The target is an Rrf2 family transcriptional regulator from Candidatus Gottesmanbacteria.

Target sequence: MKISKKEDFSLIFMSILAKEYSDKYIPLSYVAERANFSVLFLKHIASALLKKGLVESKEGIGGGYRLSRKPKSISISEILEAITSNRISVPCEKSSCHVKKKECACHSLWDNLSSKMSSYLKAISLAEFVNQ

Starting binder, a nanobody numbered sequentially along its chain: QVQLQESGGGLVQAGGSLRLSCAASGYTLSGVASGWYRQAPGKEREFVAAIDKNGNILYADSVKGRFTISRDNAKNTVYLQMNSLKPEDTAVYYCAADDRVRLDELYWGQGTQVTVSS

This is the structural model for those sequences.
């Protein structure tokens, strides 16, 4: 598993919103300054998070982005799933495996690992993530 | 006065290739992110690809593997190489760059039409 730049930027973006969690909306320029990111990149990230309902937006004066829910109610898994649909791929699922799946020890290992990773990420809230 | 000027659009058959260029004047691209958006008829403008000042690149999922963004700082130009074009890639393609003065805004080009026939 590799953390993509898009995933990294998304975690940092959500972390800043979590640290600033309030009724107010946070402009992307504020996030860009604190994270040393481009507004152009952040607009793309924000759009993906908005579509998945993890953030809310407001246009105009006093506008920007904010979390749609309390940080403790948002898991790291949700954030990563909003940005990418596939973080772990098992080679055997590409139909090039020499052994049938139910008899393949490698397939069992990777399925177990994938399940454990998913459970771990689901157990970490955004609130816990930003308090480290 | 900042201007972003796109070129290289046109009509191409499905499976074909086009290379878009965006030349900036009155503004230096090397210190900011720049990239491409597109807008199909009846749809909202959508992100395509961007490259930041450090060379980090993002692509929309729909174009990953087919499109390549690059930048030539000496020519103050950002490029979009579009391969394996599909009819759904038909849109007006806009160049965009970070606005260093209005920090929540982007500079936009005028757009160039790309039409992919089946």

All structures and binding outcomes here are computed predictions, not measurements.

The binder's Ala50, in CDR2, rests against target Leu40 and Phe41. Which binds more strongly, the starting design or a mutant changing alanine 50 to serine?

Result: The starting design, by a wide predicted margin, so it is the incumbent. The mutant has no reliable pose, perhaps because a hydroxyl suits this hydrophobic patch poorly.

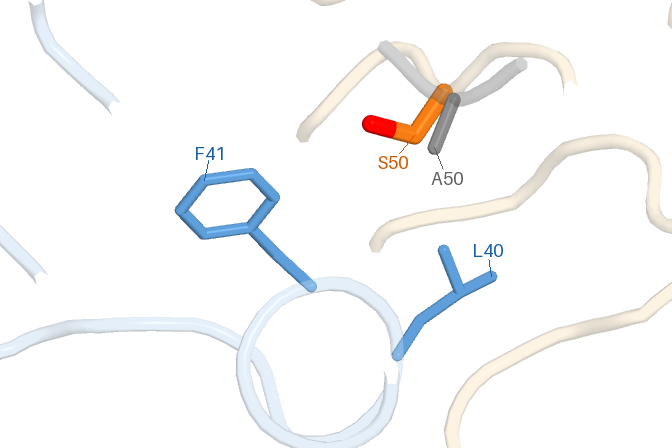
Alanine 50 to serine, with the old side chain gray, the new one orange, and target Leu40 and Phe41 blue. Here and below, any dashes link polar atoms that lie close in one sampled model; only those that persist from model to model count as bonds in the text.

Binder Ala33 contacts target Phe41, Leu58 contacts target Lys6 and Phe41, and Asp104 hydrogen-bonds to target Ser29. Is it worth changing alanine 33 to leucine, leucine 58 to methionine and aspartate 104 to serine?

Result: Probably not; predicted binding falls sharply. No dependable complex emerges, and no single substitution can be blamed.

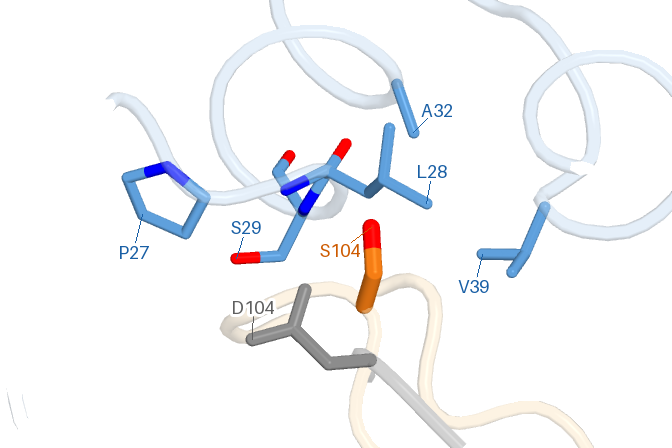
Aspartate 104 to serine, near target Leu28, Ser29 and Val39.

Binder Ala33 meets target Phe41, while Tyr59 grazes target His44 and Ala97 grazes target Leu40. Is it true that changing alanine 33 to tyrosine, tyrosine 59 to serine and alanine 97 to leucine weakens binding?

Result: Yes, greatly, in the prediction. Added bulk may crowd the interface, but the pose is uncertain and the effects cannot be separated.

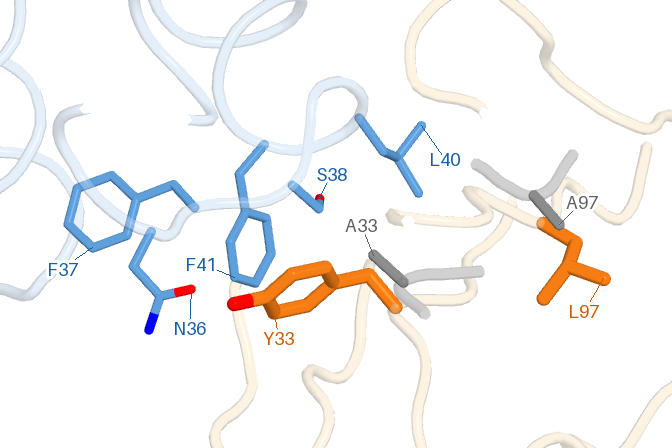
Alanine 33 to tyrosine and alanine 97 to leucine, near target Leu40 and Phe41.

Binder Leu103, in CDR3, brushes target Ser29 and Val39. How does leucine 103 to tryptophan rank against the incumbent?

Result: The incumbent is predicted to bind more strongly. Trp103 lies against target Ser29, Ala32, Glu33 and Val39, but binder Asp104 loses its hydrogen bond to the Ser29 side chain, which may outweigh the extra packing.

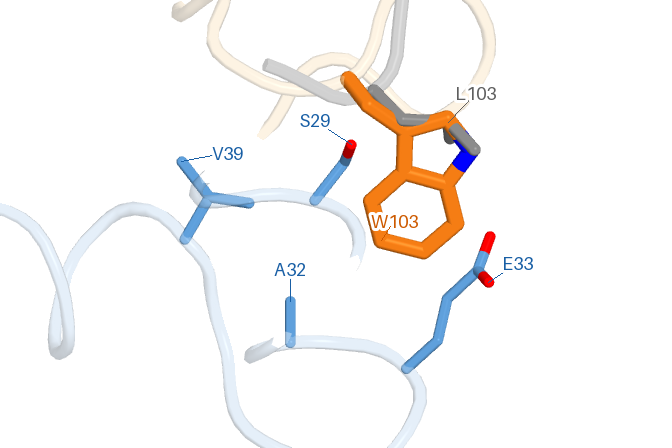
Leucine 103 to tryptophan, with target Ser29, Ala32, Glu33 and Val39.

Binder Ala33 touches target Phe41, Lys53 skims target Asn36, and Asp104 bonds to target Ser29. Is changing alanine 33 to glutamine, lysine 53 to glutamine and aspartate 104 to isoleucine worthwhile?

Result: Probably not; a large loss is predicted, with no credible pose. Isoleucine cannot make aspartate's hydrogen bonds, though any of the substitutions could contribute.

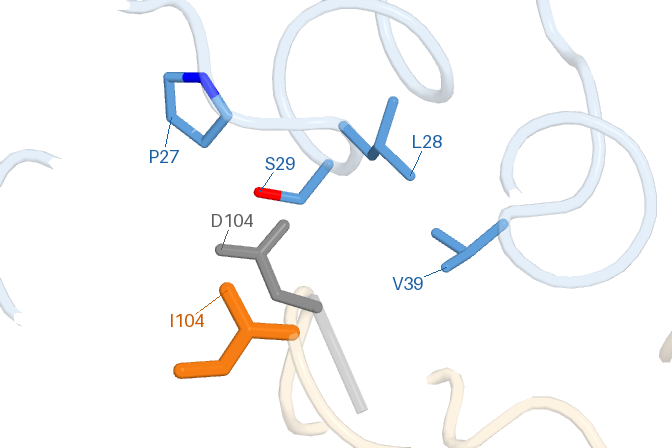
Aspartate 104 to isoleucine, overlaid on the earlier pose near target Leu28, Ser29 and Val39.

Binder Ile57 only just reaches target Phe41. A colleague thinks isoleucine 57 to threonine weakens binding. Does it?

Result: Yes, predicted binding drops. Thr57 keeps no steady target contact, so even a marginal hydrophobic touch may help here.

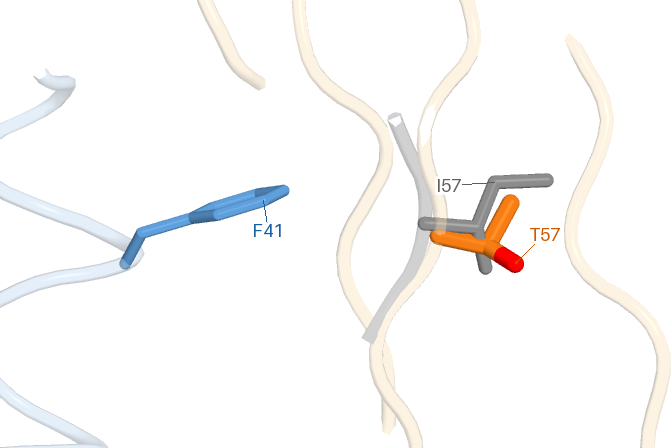
Isoleucine 57 to threonine, with target Phe41.

Binder Ser34, in CDR1, lightly touches target Leu40. Which is stronger, the incumbent or the serine 34 to aspartate mutant?

Result: The prediction favors the incumbent. Asp34 still grazes Leu40, but binder Asp104 loses its hydrogen bonds to target Ser29, suggesting an indirect disturbance of CDR3.

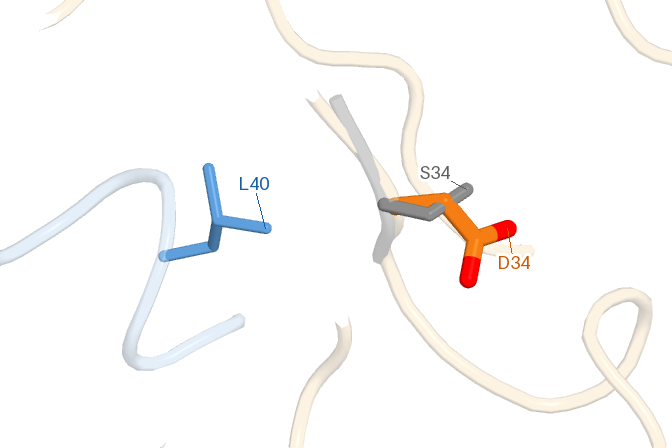
Serine 34 to aspartate, with target Leu40.

Binder Asp98, in CDR3, sits against target Ser38 and hydrogen-bonds to the backbone of target Leu40. Is aspartate 98 to histidine worth making?

Result: Probably not; binding is predicted to be far weaker. The mutant cannot be placed reliably, and a ring is probably a poor substitute for a compact carboxylate beside that backbone.

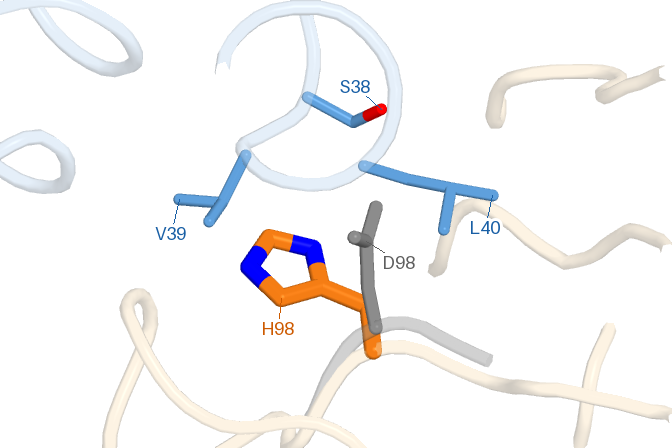
Aspartate 98 to histidine, with target Ser38, Val39 and Leu40.

Binder Asp104, in CDR3, hydrogen-bonds to the backbone and side chain of target Ser29. Is it true that the aspartate 104 to tyrosine mutant binds more poorly?

Result: Yes, it is predicted to. Tyr104 leans on target Ser29 and Val39, but packing apparently cannot replace the lost bonds.

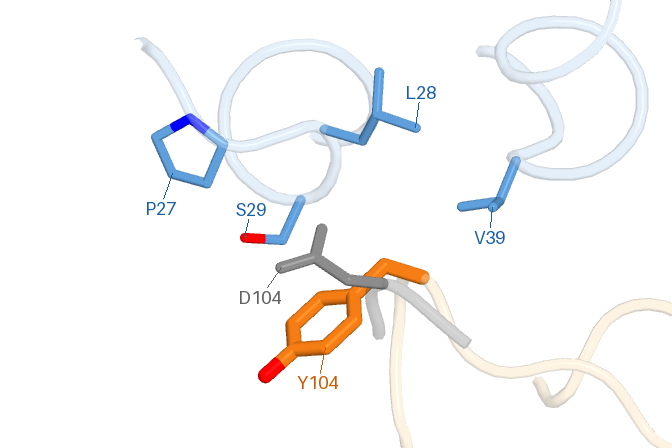
Aspartate 104 to tyrosine, near target Leu28, Ser29 and Val39.

Binder Ala50 contacts target Leu40 and Phe41, Leu58 contacts target Lys6 and Phe41, and Leu103 brushes target Ser29 and Val39. How does a mutant with alanine 50 to valine, leucine 58 to valine and leucine 103 to lysine rank against the incumbent?

Result: The mutant is predicted to be stronger and becomes the incumbent. Val50 meets target Phe37 and Leu40, Val58 meets target Lys5, Phe37 and Phe41, and Lys103 stays peripheral. Binder framework Tyr37 now presses on target Leu40 and hydrogen-bonds to the backbone of Leu40 and His44. Meanwhile, binder Asp52 leaves target Phe41, and binder Asn56 leaves target Lys5. The nanobody seems to settle into a better fit, though no substitution alone earns the credit.

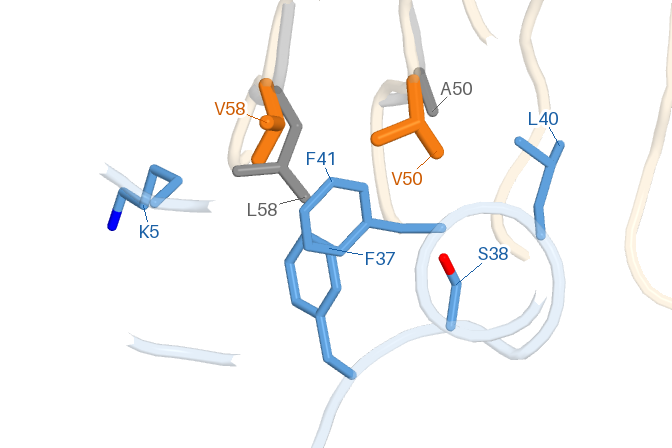
Leucine 58 to valine and alanine 50 to valine, with the old binder overlaid on the new pose near target Lys5, Phe37, Leu40 and Phe41.

Binder Asp99, in CDR3, has no lasting target contact. Is aspartate 99 to asparagine worth trying?

Result: Probably, yes. A gain is predicted, making this the incumbent. Asn99 has no lasting contact either, but binder Asp98 gains packing against target Val39, while binder Val50 loses target Phe37. Removing a charge may help the loop settle.

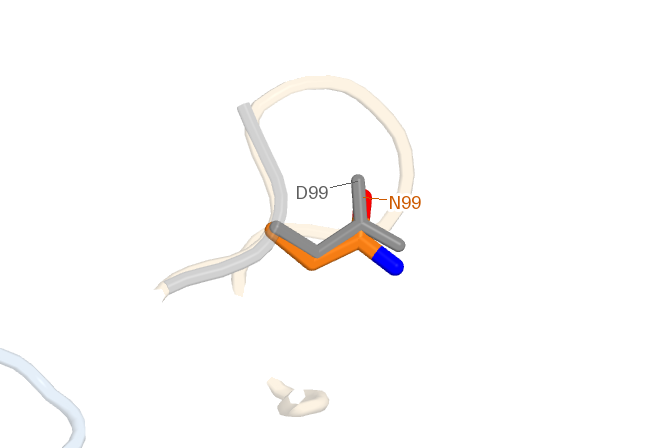
Aspartate 99 to asparagine, with no target residue close enough to draw.

Binder Gly35, in CDR1, skims target Leu40. Does glycine 35 to tyrosine weaken binding, as a colleague suspects?

Result: Yes, the predicted loss is large. No trustworthy pose is found, possibly because there is no room for a ring.

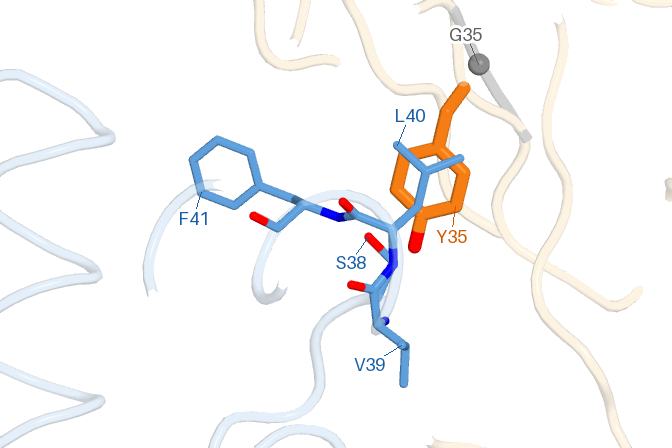
Glycine 35 to tyrosine, overlaid on the earlier pose with target Ser38, Val39, Leu40 and Phe41.

Binder Val50 now contacts target Leu40 and Phe41, Val58 contacts target Lys5, Phe37 and Phe41, and binder Glu105 has no steady partner. Which is stronger, the incumbent or a mutant with valine 50 to alanine, valine 58 to leucine and glutamate 105 to aspartate?

Result: The incumbent, as modelled. Ala50 keeps the same partners, Leu58 trades target Phe37 for Lys6, and Asp105 remains unengaged. Binder Ala33 and Asp52 regain target Phe41, but binder Tyr37 loses its hold on target Leu40 and His44. The valines likely support that hold, although Asp105 clouds the comparison.

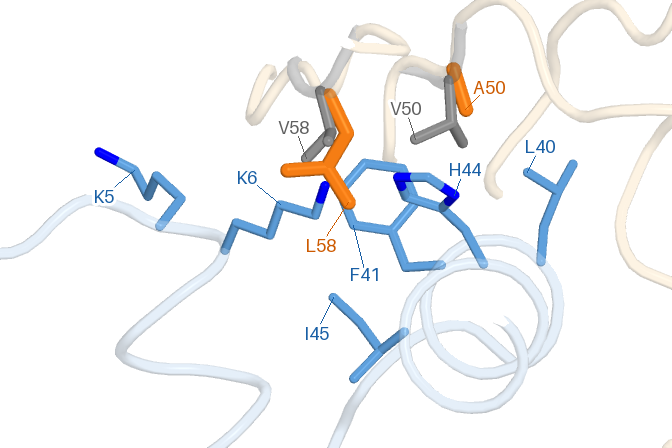
Valine 58 to leucine and valine 50 to alanine, with the old binder overlaid on the new pose near target Lys5, Lys6, Leu40 and Phe41.

Binder Asp104 now hydrogen-bonds to the backbone of target Leu28 and Ser29, and to the Ser29 hydroxyl. Is aspartate 104 to tyrosine worthwhile in this setting?

Result: Probably not; predicted binding falls steeply. Tyr104 holds no steady contact, and a new hydrogen bond from binder Asp98 to target Ser38 apparently cannot offset the lost anchor.

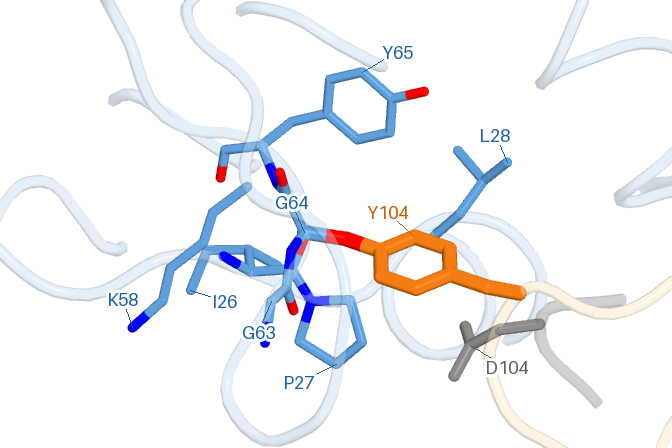
Aspartate 104 to tyrosine, with target residues including Pro27, Leu28 and Tyr65.

Binder Val101, in CDR3, makes no persistent target contact. Is it true that the valine 101 to serine mutant binds more poorly?

Result: No, predicted binding is comparable, and the incumbent stays. Ser101 is equally unengaged, which probably explains the tolerance.

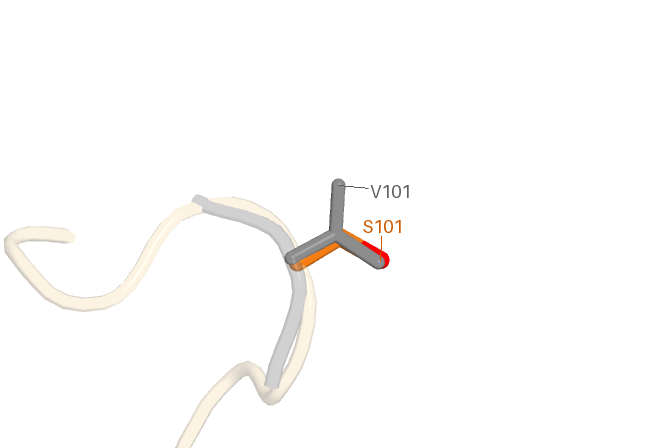
Valine 101 to serine, with no target residue near enough to show.

Binder Asp98 lies against target Ser38 and Val39 and hydrogen-bonds to the target backbone at Val39 and Leu40. How does aspartate 98 to glutamine rank against the incumbent?

Result: The incumbent is predicted to be far stronger. Gln98 keeps only the packing against Val39, and binder Leu106 loses its contact there. As with histidine, the likely problem is losing a short carboxylate suited to backbone amides.

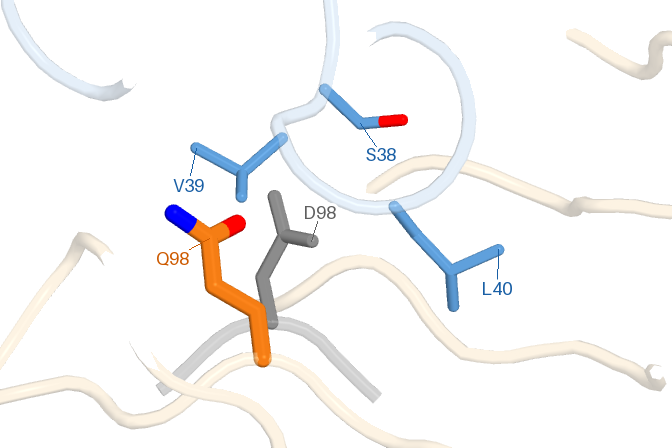
Aspartate 98 to glutamine, with target Ser38, Val39 and Leu40.

Binder Asp52, in CDR2, grazes target Phe37. Is aspartate 52 to glutamate worth making?

Result: Probably, yes. Binding is predicted to improve, and the substitution is kept. Glu52 nestles against target Phe37 and Ser38 and hydrogen-bonds to the backbone and hydroxyl of Ser38. The extra methylene likely supplies the reach.

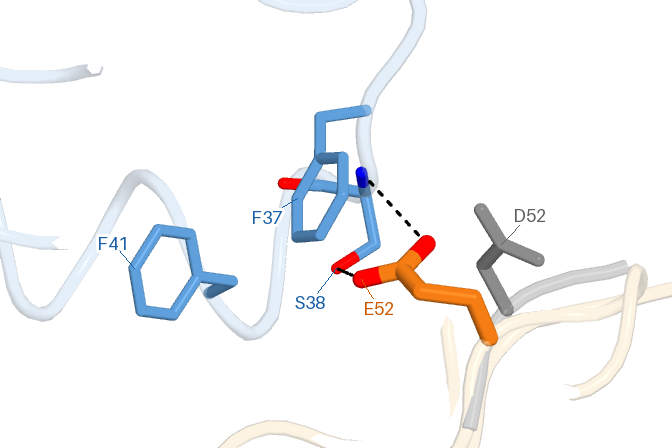
Aspartate 52 to glutamate, with target Phe37, Ser38 and Phe41.

The best design overall carries Val50, Glu52, Val58, Asn99 and Lys103. Its interface is confidently modelled, and it is predicted to bind far more strongly than the starting design.

Final sequence: QVQLQESGGGLVQAGGSLRLSCAASGYTLSGVASGWYRQAPGKEREFVAVIEKNGNIVYADSVKGRFTISRDNAKNTVYLQMNSLKPEDTAVYYCAADNRVRKDELYWGQGTQVTVSS

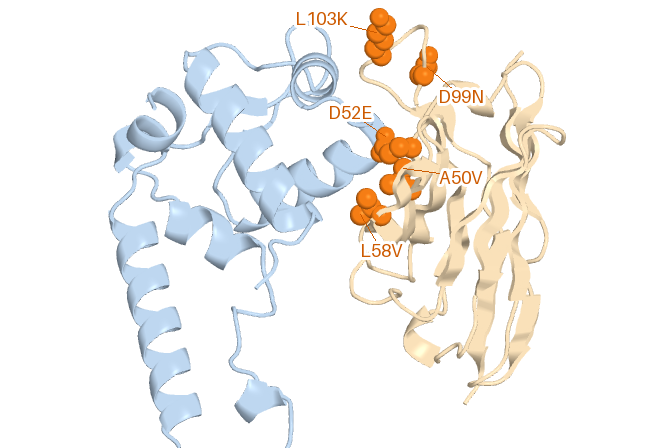
The final complex, with the target pale blue, the binder pale orange, and side chains that differ from the start as orange spheres.

Against this target, the predictions favor a close-fitting hydrophobic cover over Leu40 and Phe41. Binder Phe47 and the compact Val50 and Val58 supply it, with Tyr37, Ala96 and Leu106 also meeting target Leu40. In the binder's framework, Tyr37 adds hydrogen bonds to the target backbone, Glu44 forms a salt bridge with target Lys51, and Trp108 rests on target Lys43, although none of these three was varied.

The predictions also favor binder carboxylates of suitable length: aspartate at 98 for the backbone of target Val39 and Leu40, aspartate at 104 for target Leu28 and Ser29, and glutamate at 52 for target Ser38. Neutral asparagine is preferred to aspartate at binder position 99, and 101 tolerates serine. They disfavor replacing either aspartate anchor, placing serine at 50, threonine at 57 or aspartate at 34, and adding a large aromatic side chain at 35 or 103.